Engineer: The target is a putative thioredoxin from Entamoeba: MEIKEQQEFLNTISNGRTIVFYHSSSCPSCRSIEPFFDEQVKLCQNEQLQFLKVNITDFPEIAQENNIRSVPTFVSYVNGVSTKRFTGAYRDEVERMISKNIKMLNE

The starting antibody Fv, numbered sequentially along its heavy (H:) and light (L:) chains, is: VH: QVQLVQSGAEVKKPGSSVKVSCKASGGTFTDDFMHWVRQAPGQGLEWIGRILPGDGDTNYNQKFKGRATITADKSTSTAYMELSSLRSEDTAVYYCARGDAGGIDGFHYWGQGTLVTVSS VL: QIQLTQSPSSLSASVGDRVTITCSASSSAGLIYWYQQKPGKAPKAWIYYTDKLYSGVPSRFSGSGSGTDYTLTISSLQPEDFATYYCQQEFRAPLTFGGGTKVEIK

A model of the two together, with the target as the first chain:
Amino acid sequence: MEIKEQQEFLNTISNGRTIVFYHSSSCPSCRSIEPFFDEQVKLCQNEQLQFLKVNITDFPEIAQENNIRSVPTFVSYVNGVSTKRFTGAYRDEVERMISKNIKMLNE
Amino acid sequence: QVQLVQSGAEVKKPGSSVKVSCKASGGTFTDDFMHWVRQAPGQGLEWIGRILPGDGDTNYNQKFKGRATITADKSTSTAYMELSSLRSEDTAVYYCARGDAGGIDGFHYWGQGTLVTVSS
Amino acid sequence: QIQLTQSPSSLSASVGDRVTITCSASSSAGLIYWYQQKPGKAPKAWIYYTDKLYSGVPSRFSGSGSGTDYTLTISSLQPEDFATYYCQQEFRAPLTFGGGTKVEIK
Repeated sequence: MEIKEQQEFLNTISNGRTIVFYHSSSCPSCRSIEPFFDEQVKLCQNEQLQFLKVNITDFPEIAQENNIRSVPTFVSYVNGVSTKRFTGAYRDEVERMISKNIKMLNE
Repeated sequence: QVQLVQSGAEVKKPGSSVKVSCKASGGTFTDDFMHWVRQAPGQGLEWIGRILPGDGDTNYNQKFKGRATITADKSTSTAYMELSSLRSEDTAVYYCARGDAGGIDGFHYWGQGTLVTVSS
Repeated sequence: QIQLTQSPSSLSASVGDRVTITCSASSSAGLIYWYQQKPGKAPKAWIYYTDKLYSGVPSRFSGSGSGTDYTLTISSLQPEDFATYYCQQEFRAPLTFGGGTKVEIK
């Protein structure tokens, strides 16, 4: 889900497990990885894992408060607390982050 | 400004191990991957693997799985690559490399290289 | 794994020539990177995101391509451009490089 308001971001990450894709409109590598990310999200639609997209140009305060200095950046949150992050358009790392969070939900 | 400084050249016997260090200064050590790449004399570049220093997660080229071990020490901002069971074909310059913490992927910063010679 | 095949493996050209180097991927490689390497030196980052020049790279260099077919072009070869050029993908591990294209002075 592409957020449209800062409150959507805050409400979503505050409860449960959330993966956030930080991107910008002027980021070619973001455009390259985004179709793959979207496909992975569709595969997980019935899971309790939440997914957000945040455009850092539209939400500079979110980017600043979460120390997002570059895109694409992927961050996992558990009940509002960031647990893991990486920067770069790595398909395998996106897969690993999703798989790890699904595994944690089943435990 | 990121700088990557590697340990010095080494001469090793077949069957032994080598551990190469890469000290980073500048930038954010924990949030970006550190990669290891090697180049045999007169040959091309070959990716060995990477580590995310913040949590120690690694990913290896399958060619080196079982022989390569990549680690990081956050307190010294130093990454390590150990290669075991050395053979003459492991003779190469070993590089550490990483992207730009400011948002450009790819290997923007390279160490100076560490020559490892495996004597036959 | 995504294999990158560079062509040609070497070439000889004169100062002022237009030089084109190709990089073909075995499957979609997304955005790719190019590195310049001179003998005895570490590679230098040259082109990122397929067609963007790193700071300090001369404007005679350009990159293009998508999917599986990419090129690096030097519009007017200069003496300092004699080097080996490598393409690289980081879209999927293992990260892979092309075999290199050595550019020599004729």

Analyst: Every structure and outcome here is a computed view of the interface, not a lab measurement.

Engineer: Tell me if H:L52->D with L:A93->S compromises binding.

Analyst: It doesn't; predicted binding is far stronger, and this becomes the template, the design we build on. The start has no reliable placement on the target. Now H:D52 forms a salt bridge with target K84, and L:S93 rests against target D92. An acid plausibly suits that lysine better than leucine does, though the two substitutions aren't separated.

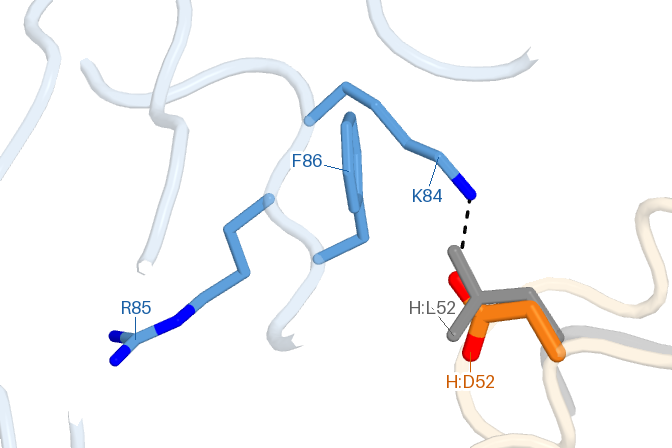
H:L52->D beside target K84, R85 and F86, with the old side chain gray, the new one orange and target residues blue. These views use one predicted model apiece and draw its polar contacts as dashes; the text goes by what most predictions agree on, which may be fewer bonds.

Engineer: How's binding affected by L:F91->Y?

Analyst: Positively, in the prediction, so it joins the template. Both rings lie against target R91, and nearby L:S93 gains a hydrogen bond to target D92. The added hydroxyl shows no bond of its own, so the benefit may be indirect.

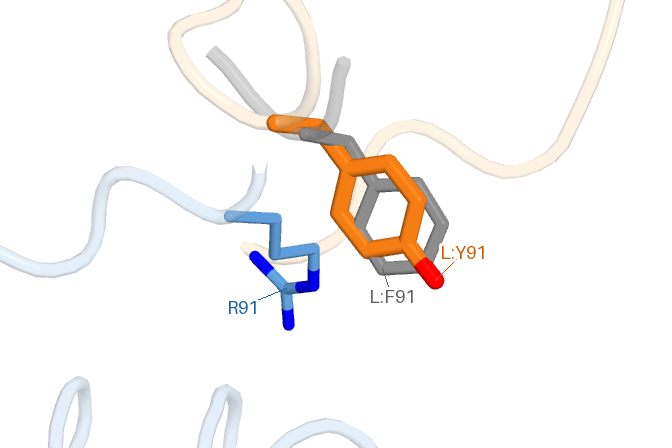
L:F91->Y beside target R91.

Engineer: Does H:R50->S with H:D57->E confer improved recognition of the target?

Analyst: No, predicted recognition worsens greatly, with no dependable binding position. In the template, H:R50 contacts target Y90 and pairs with target D92 and E93, while H:D57 pairs with target K84, R96 and K100. Serine gives up the positive charge, and the longer glutamate may fit poorly near target E93. Either could be responsible.

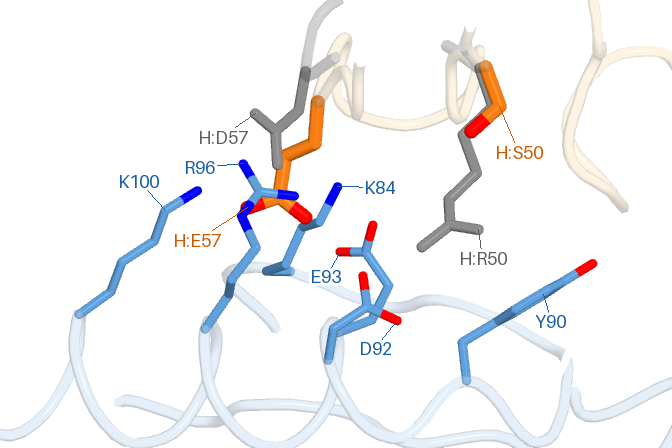
H:R50->S and H:D57->E overlaid on the template's pose, with target K84, Y90, D92, E93, R96 and K100.

Engineer: Could you help me understand the effect of H:D55->Q on recognition?

Analyst: Predicted recognition suffers badly. H:D55 sits against target K84 in a salt bridge, whereas the glutamine variant can't be placed reliably. This is a lone substitution, which suggests that a short, negatively charged side chain matters here.

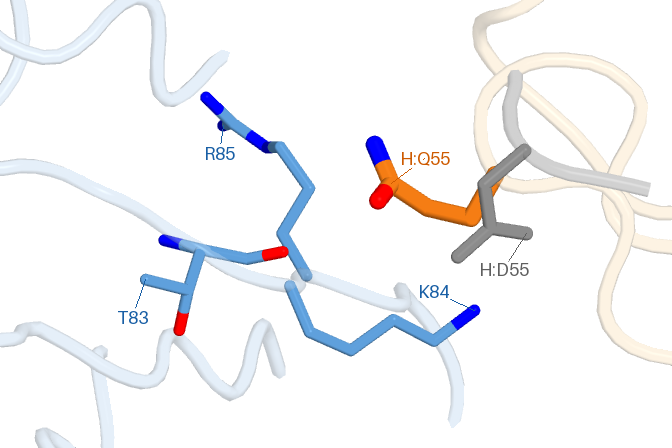
H:D55->Q overlaid on the template's pose, with target T83, K84 and R85.

Engineer: Tell me if H:F33->R compromises binding.

Analyst: Yes, modelled binding is severely compromised. H:F33 nestles against target F86, Y90 and E93, and with arginine the docking becomes uncertain. Arginine could in principle pair with the glutamate, but the two aromatic neighbours probably favor a nonpolar ring.

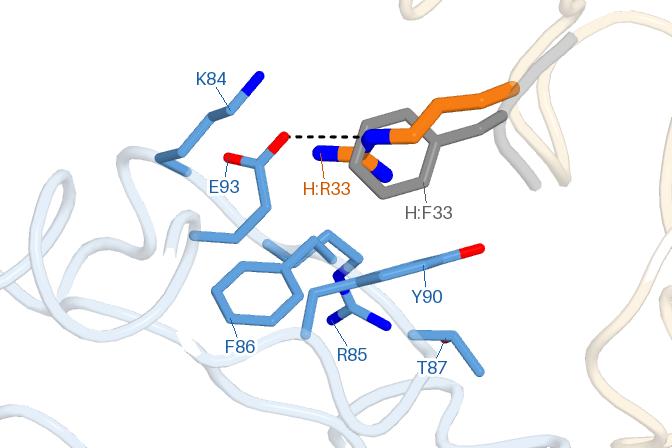
H:F33->R among target K84, R85, F86, T87, Y90 and E93.

Engineer: How's binding affected by H:T58->A with L:Y49->T?

Analyst: Positively, by prediction, and both enter the template. H:T58 has a backbone hydrogen bond to target R96, which alanine only grazes. L:Y49 contacts target P28 and hydrogen-bonds to target S29, while threonine keeps just the proline contact. Elsewhere, L:L31 loses target S29 and L:R92 loses target R91, but H:A101 gains a backbone hydrogen bond to target S70. These contacts don't readily explain the gain.

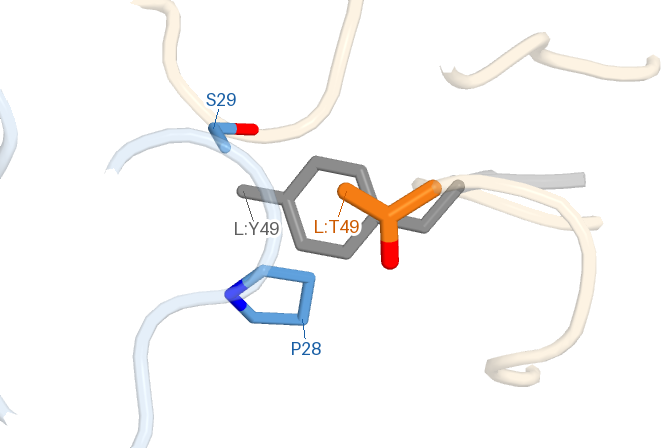
L:Y49->T beside target P28 and S29.

Engineer: Does H:D55->N with L:S93->P improve recognition?

Analyst: No, computed recognition is much worse, and no convincing arrangement emerges. Asparagine keeps the size of H:D55 but lacks the charge for its salt bridge to target K84. Proline may distort the loop where L:S93 meets target D92. The charge explanation agrees with the glutamine trial, though proline could contribute.

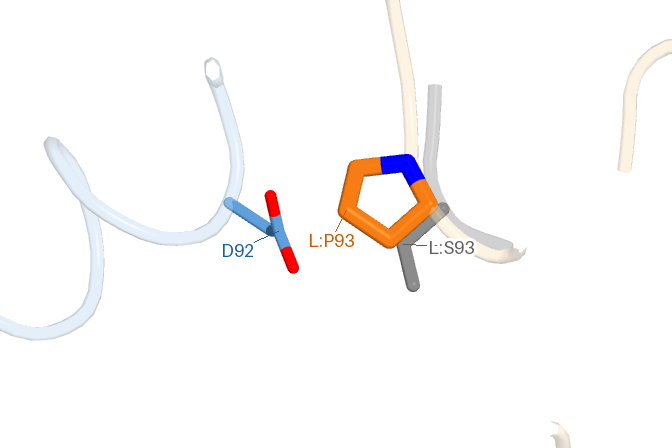
L:S93->P overlaid on the template's pose, with target D92.

Engineer: I wonder what H:F33->Y with L:Y91->F does to recognition.

Analyst: It suffers greatly in the prediction, leaving the placement uncertain. Phenylalanine at L:91, beside target R91, undoes an earlier gain, but it previously allowed a well-defined complex. That casts suspicion on the added hydroxyl at H:33, which may crowd target F86, Y90 or E93, although this trial doesn't isolate it.

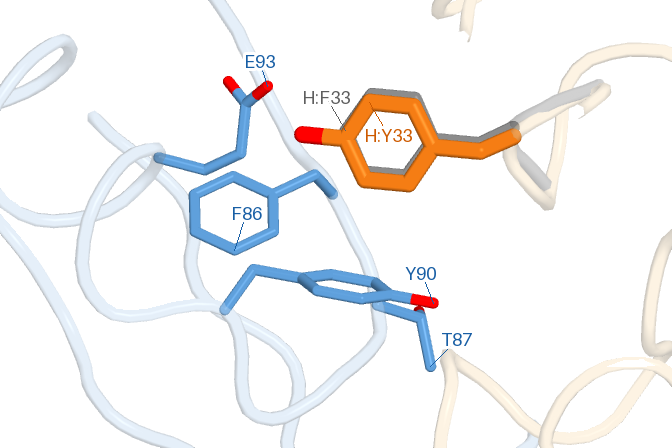
H:F33->Y overlaid on the template's pose, with target F86, T87, Y90 and E93.

Engineer: Tell me if H:N59->E with L:L31->V compromises binding.

Analyst: Yes, expected binding falls sharply, with no trustworthy docking. H:N59 hydrogen-bonds to target D92 and E93, so glutamate would probably be repelled there. L:L31 leans on target P28 and S32, which the shorter valine may struggle to reach.

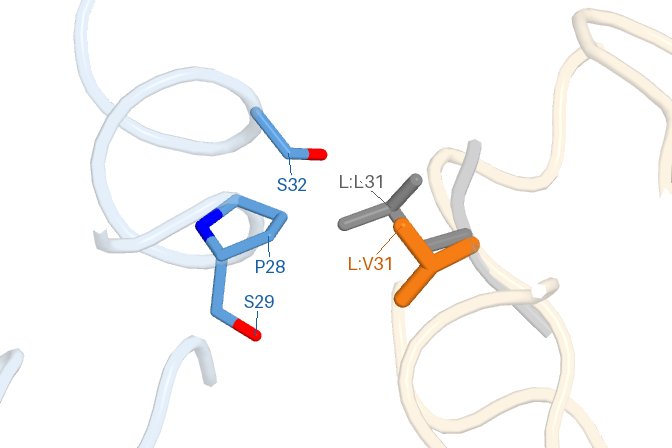
L:L31->V overlaid on the template's pose, with target P28, S29 and S32.

Engineer: How's binding affected by H:A58->T with L:Y91->P?

Analyst: Negatively, as modelled, so the template stays. Threonine restores the backbone hydrogen bond to target R96. Proline still contacts target R91 and adds a hydrogen bond between their backbones, but L:L31 loses contact with target P28. The added bonds apparently don't make up for other changes, perhaps that lost contact or the missing tyrosine ring.

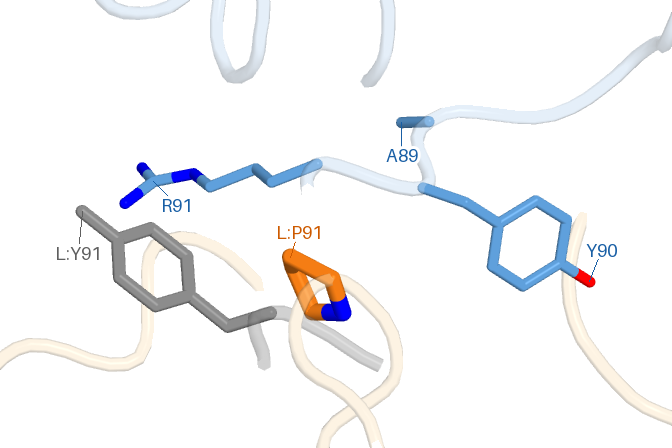
L:Y91->P beside target A89, Y90 and R91.

Engineer: Does H:H35->R with H:D55->G confer improved recognition?

Analyst: No, predicted recognition worsens drastically, and the complex is poorly defined. H:H35 lies against target Y90 and hydrogen-bonds to it, a fit that the longer arginine may overrun. Glycine also removes the H:D55 salt bridge to target K84, so both substitutions are plausible causes.

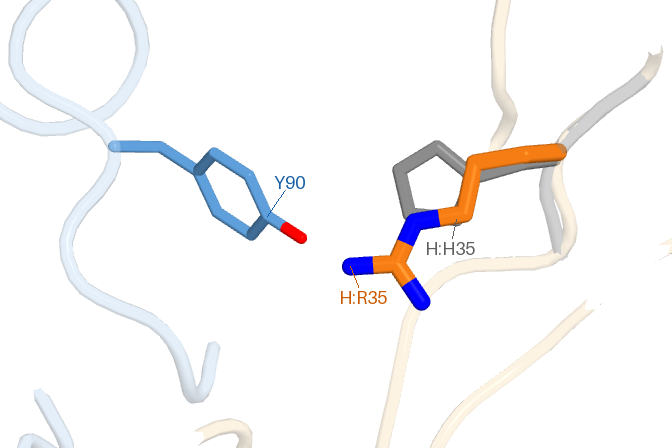
H:H35->R overlaid on the template's pose, with target Y90.

Engineer: Help me understand the effect of H:R50->W with L:G30->T on recognition.

Analyst: Computed recognition suffers heavily, with no credible placement. Tryptophan is bulky and neutral, so it can't replace the salt bridges from H:R50 to target D92 and E93. L:G30 only brushes target S32, but threonine there might restrict the loop's shape.

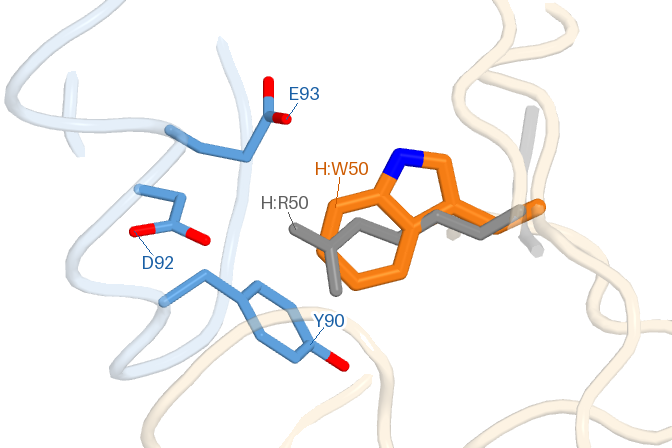
H:R50->W beside target Y90, D92 and E93.

Engineer: Tell me if L:E90->Y with L:Y91->F compromises binding.

Analyst: Yes, predicted binding is far weaker, and its geometry is unresolved. In the template, L:E90 rests on target Y90 and L:Y91 on target R91. A large ring at L:90 may crowd the target's tyrosine, on top of the return to the less favored phenylalanine at L:91.

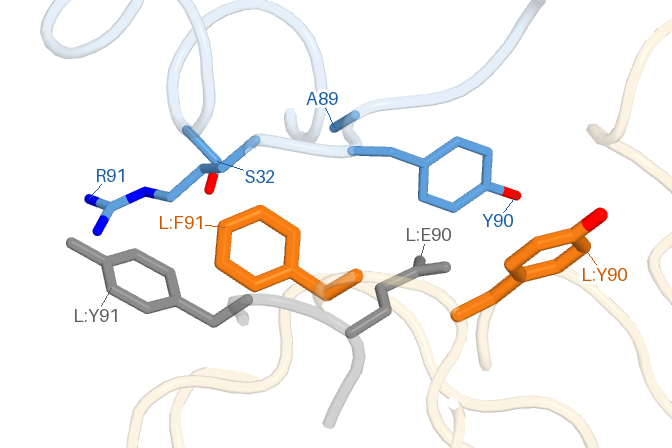
L:E90->Y and L:Y91->F with target S32, A89, Y90 and R91.

Engineer: How's binding affected by H:D32->L with H:R50->K?

Analyst: Positively, according to the prediction, and this becomes the template. Leucine settles against target T87, which aspartate hardly reaches. Lysine keeps the salt bridge to target E93 but gives up arginine's contacts with target Y90 and D92. Meanwhile, L:R92 gains a salt bridge to target D92, and H:N59 switches its hydrogen bonding from target D92 and E93 to target R96. Closer nonpolar contact with the positive charge preserved could explain it, but neither substitution can be credited alone.

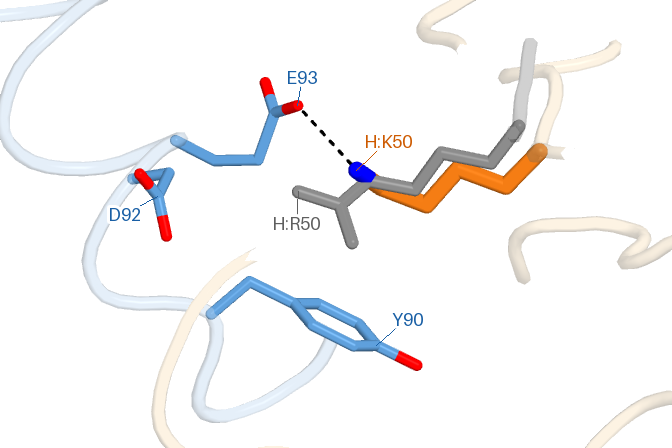
H:R50->K beside target Y90, D92 and E93.

Engineer: Does H:F33->I with H:N59->V improve recognition?

Analyst: No, modelled recognition is far poorer, without a reliable orientation. Isoleucine is nonpolar but lacks the flat ring that H:F33 presents to target F86, Y90 and E93. Valine's side chain can't replace the hydrogen bond from H:N59 to target R96. Either loss could matter.

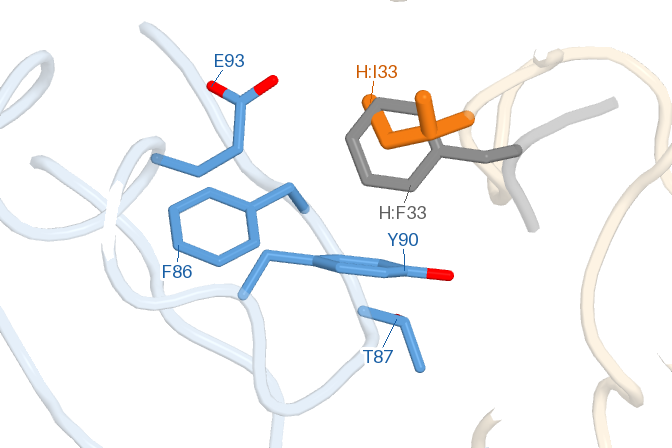
H:F33->I among target F86, T87, Y90 and E93.

Engineer: I wonder how L:Y91->R with L:S93->D affects recognition.

Analyst: Predicted recognition suffers greatly. Both positions still touch their target partners, and the backbone hydrogen bond from L:93 to target D92 survives. However, the new arginine sits near target R91, and the new aspartate near target D92 and E93. Repulsion between like charges is the likely cost.

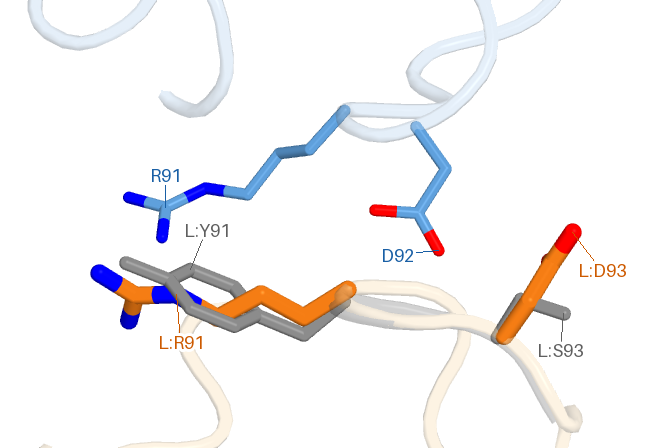
L:Y91->R and L:S93->D beside target R91 and D92.

Engineer: Which design ranks best overall?

Analyst: The template carrying H:D32->L, H:R50->K, H:L52->D, H:T58->A, L:Y49->T, L:F91->Y and L:A93->S. It has a confidently modelled interface and is predicted to bind far better than the start: VH: QVQLVQSGAEVKKPGSSVKVSCKASGGTFTDLFMHWVRQAPGQGLEWIGKIDPGDGDANYNQKFKGRATITADKSTSTAYMELSSLRSEDTAVYYCARGDAGGIDGFHYWGQGTLVTVSS VL: QIQLTQSPSSLSASVGDRVTITCSASSSAGLIYWYQQKPGKAPKAWIYTTDKLYSGVPSRFSGSGSGTDYTLTISSLQPEDFATYYCQQEYRSPLTFGGGTKVEIK

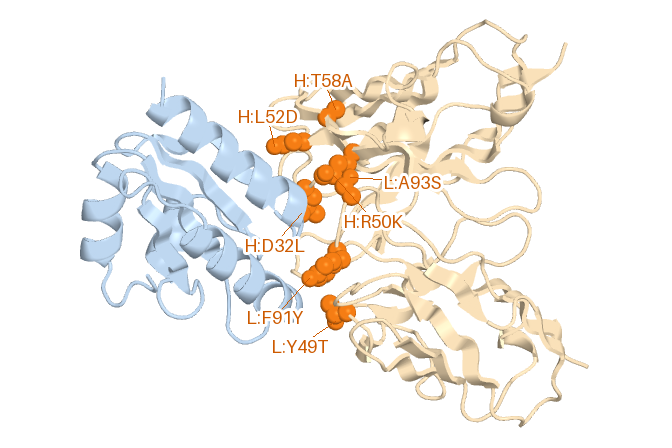
The whole final complex, with the target pale blue, the binder pale orange and side chains that differ from the start as orange spheres.

Engineer: What does this target want from a binder?

Analyst: The predictions favor matched charges around an aromatic centre. Aspartates at H:52, H:55 and H:57 surround target K84, with H:D57 and H:N59 also engaging target R96, and H:D31 pairing with target R69. The acidic patch suits positive partners, with H:K50 meeting target E93 and L:R92 meeting target D92 and E95.

At the centre, they favor phenylalanine at H:33 against target F86 and Y90, with H:H35 and L:E90 also contacting that tyrosine. Tyrosine is preferred at L:91, beside target R91, and small, neutral L:S93 fits beside target D92. Around the edge, H:L32 covers target T87, L:L31 and L:T49 touch target P28, and H:D105 hydrogen-bonds to target S29.

The clearest things to avoid are losing the aspartate at H:55 and putting arginine at H:33. Paired substitutions also argue, less directly, against other replacements at H:33, a neutral residue at H:50, larger side chains at H:35 or L:90, and new like charges facing target R91, D92 or E93.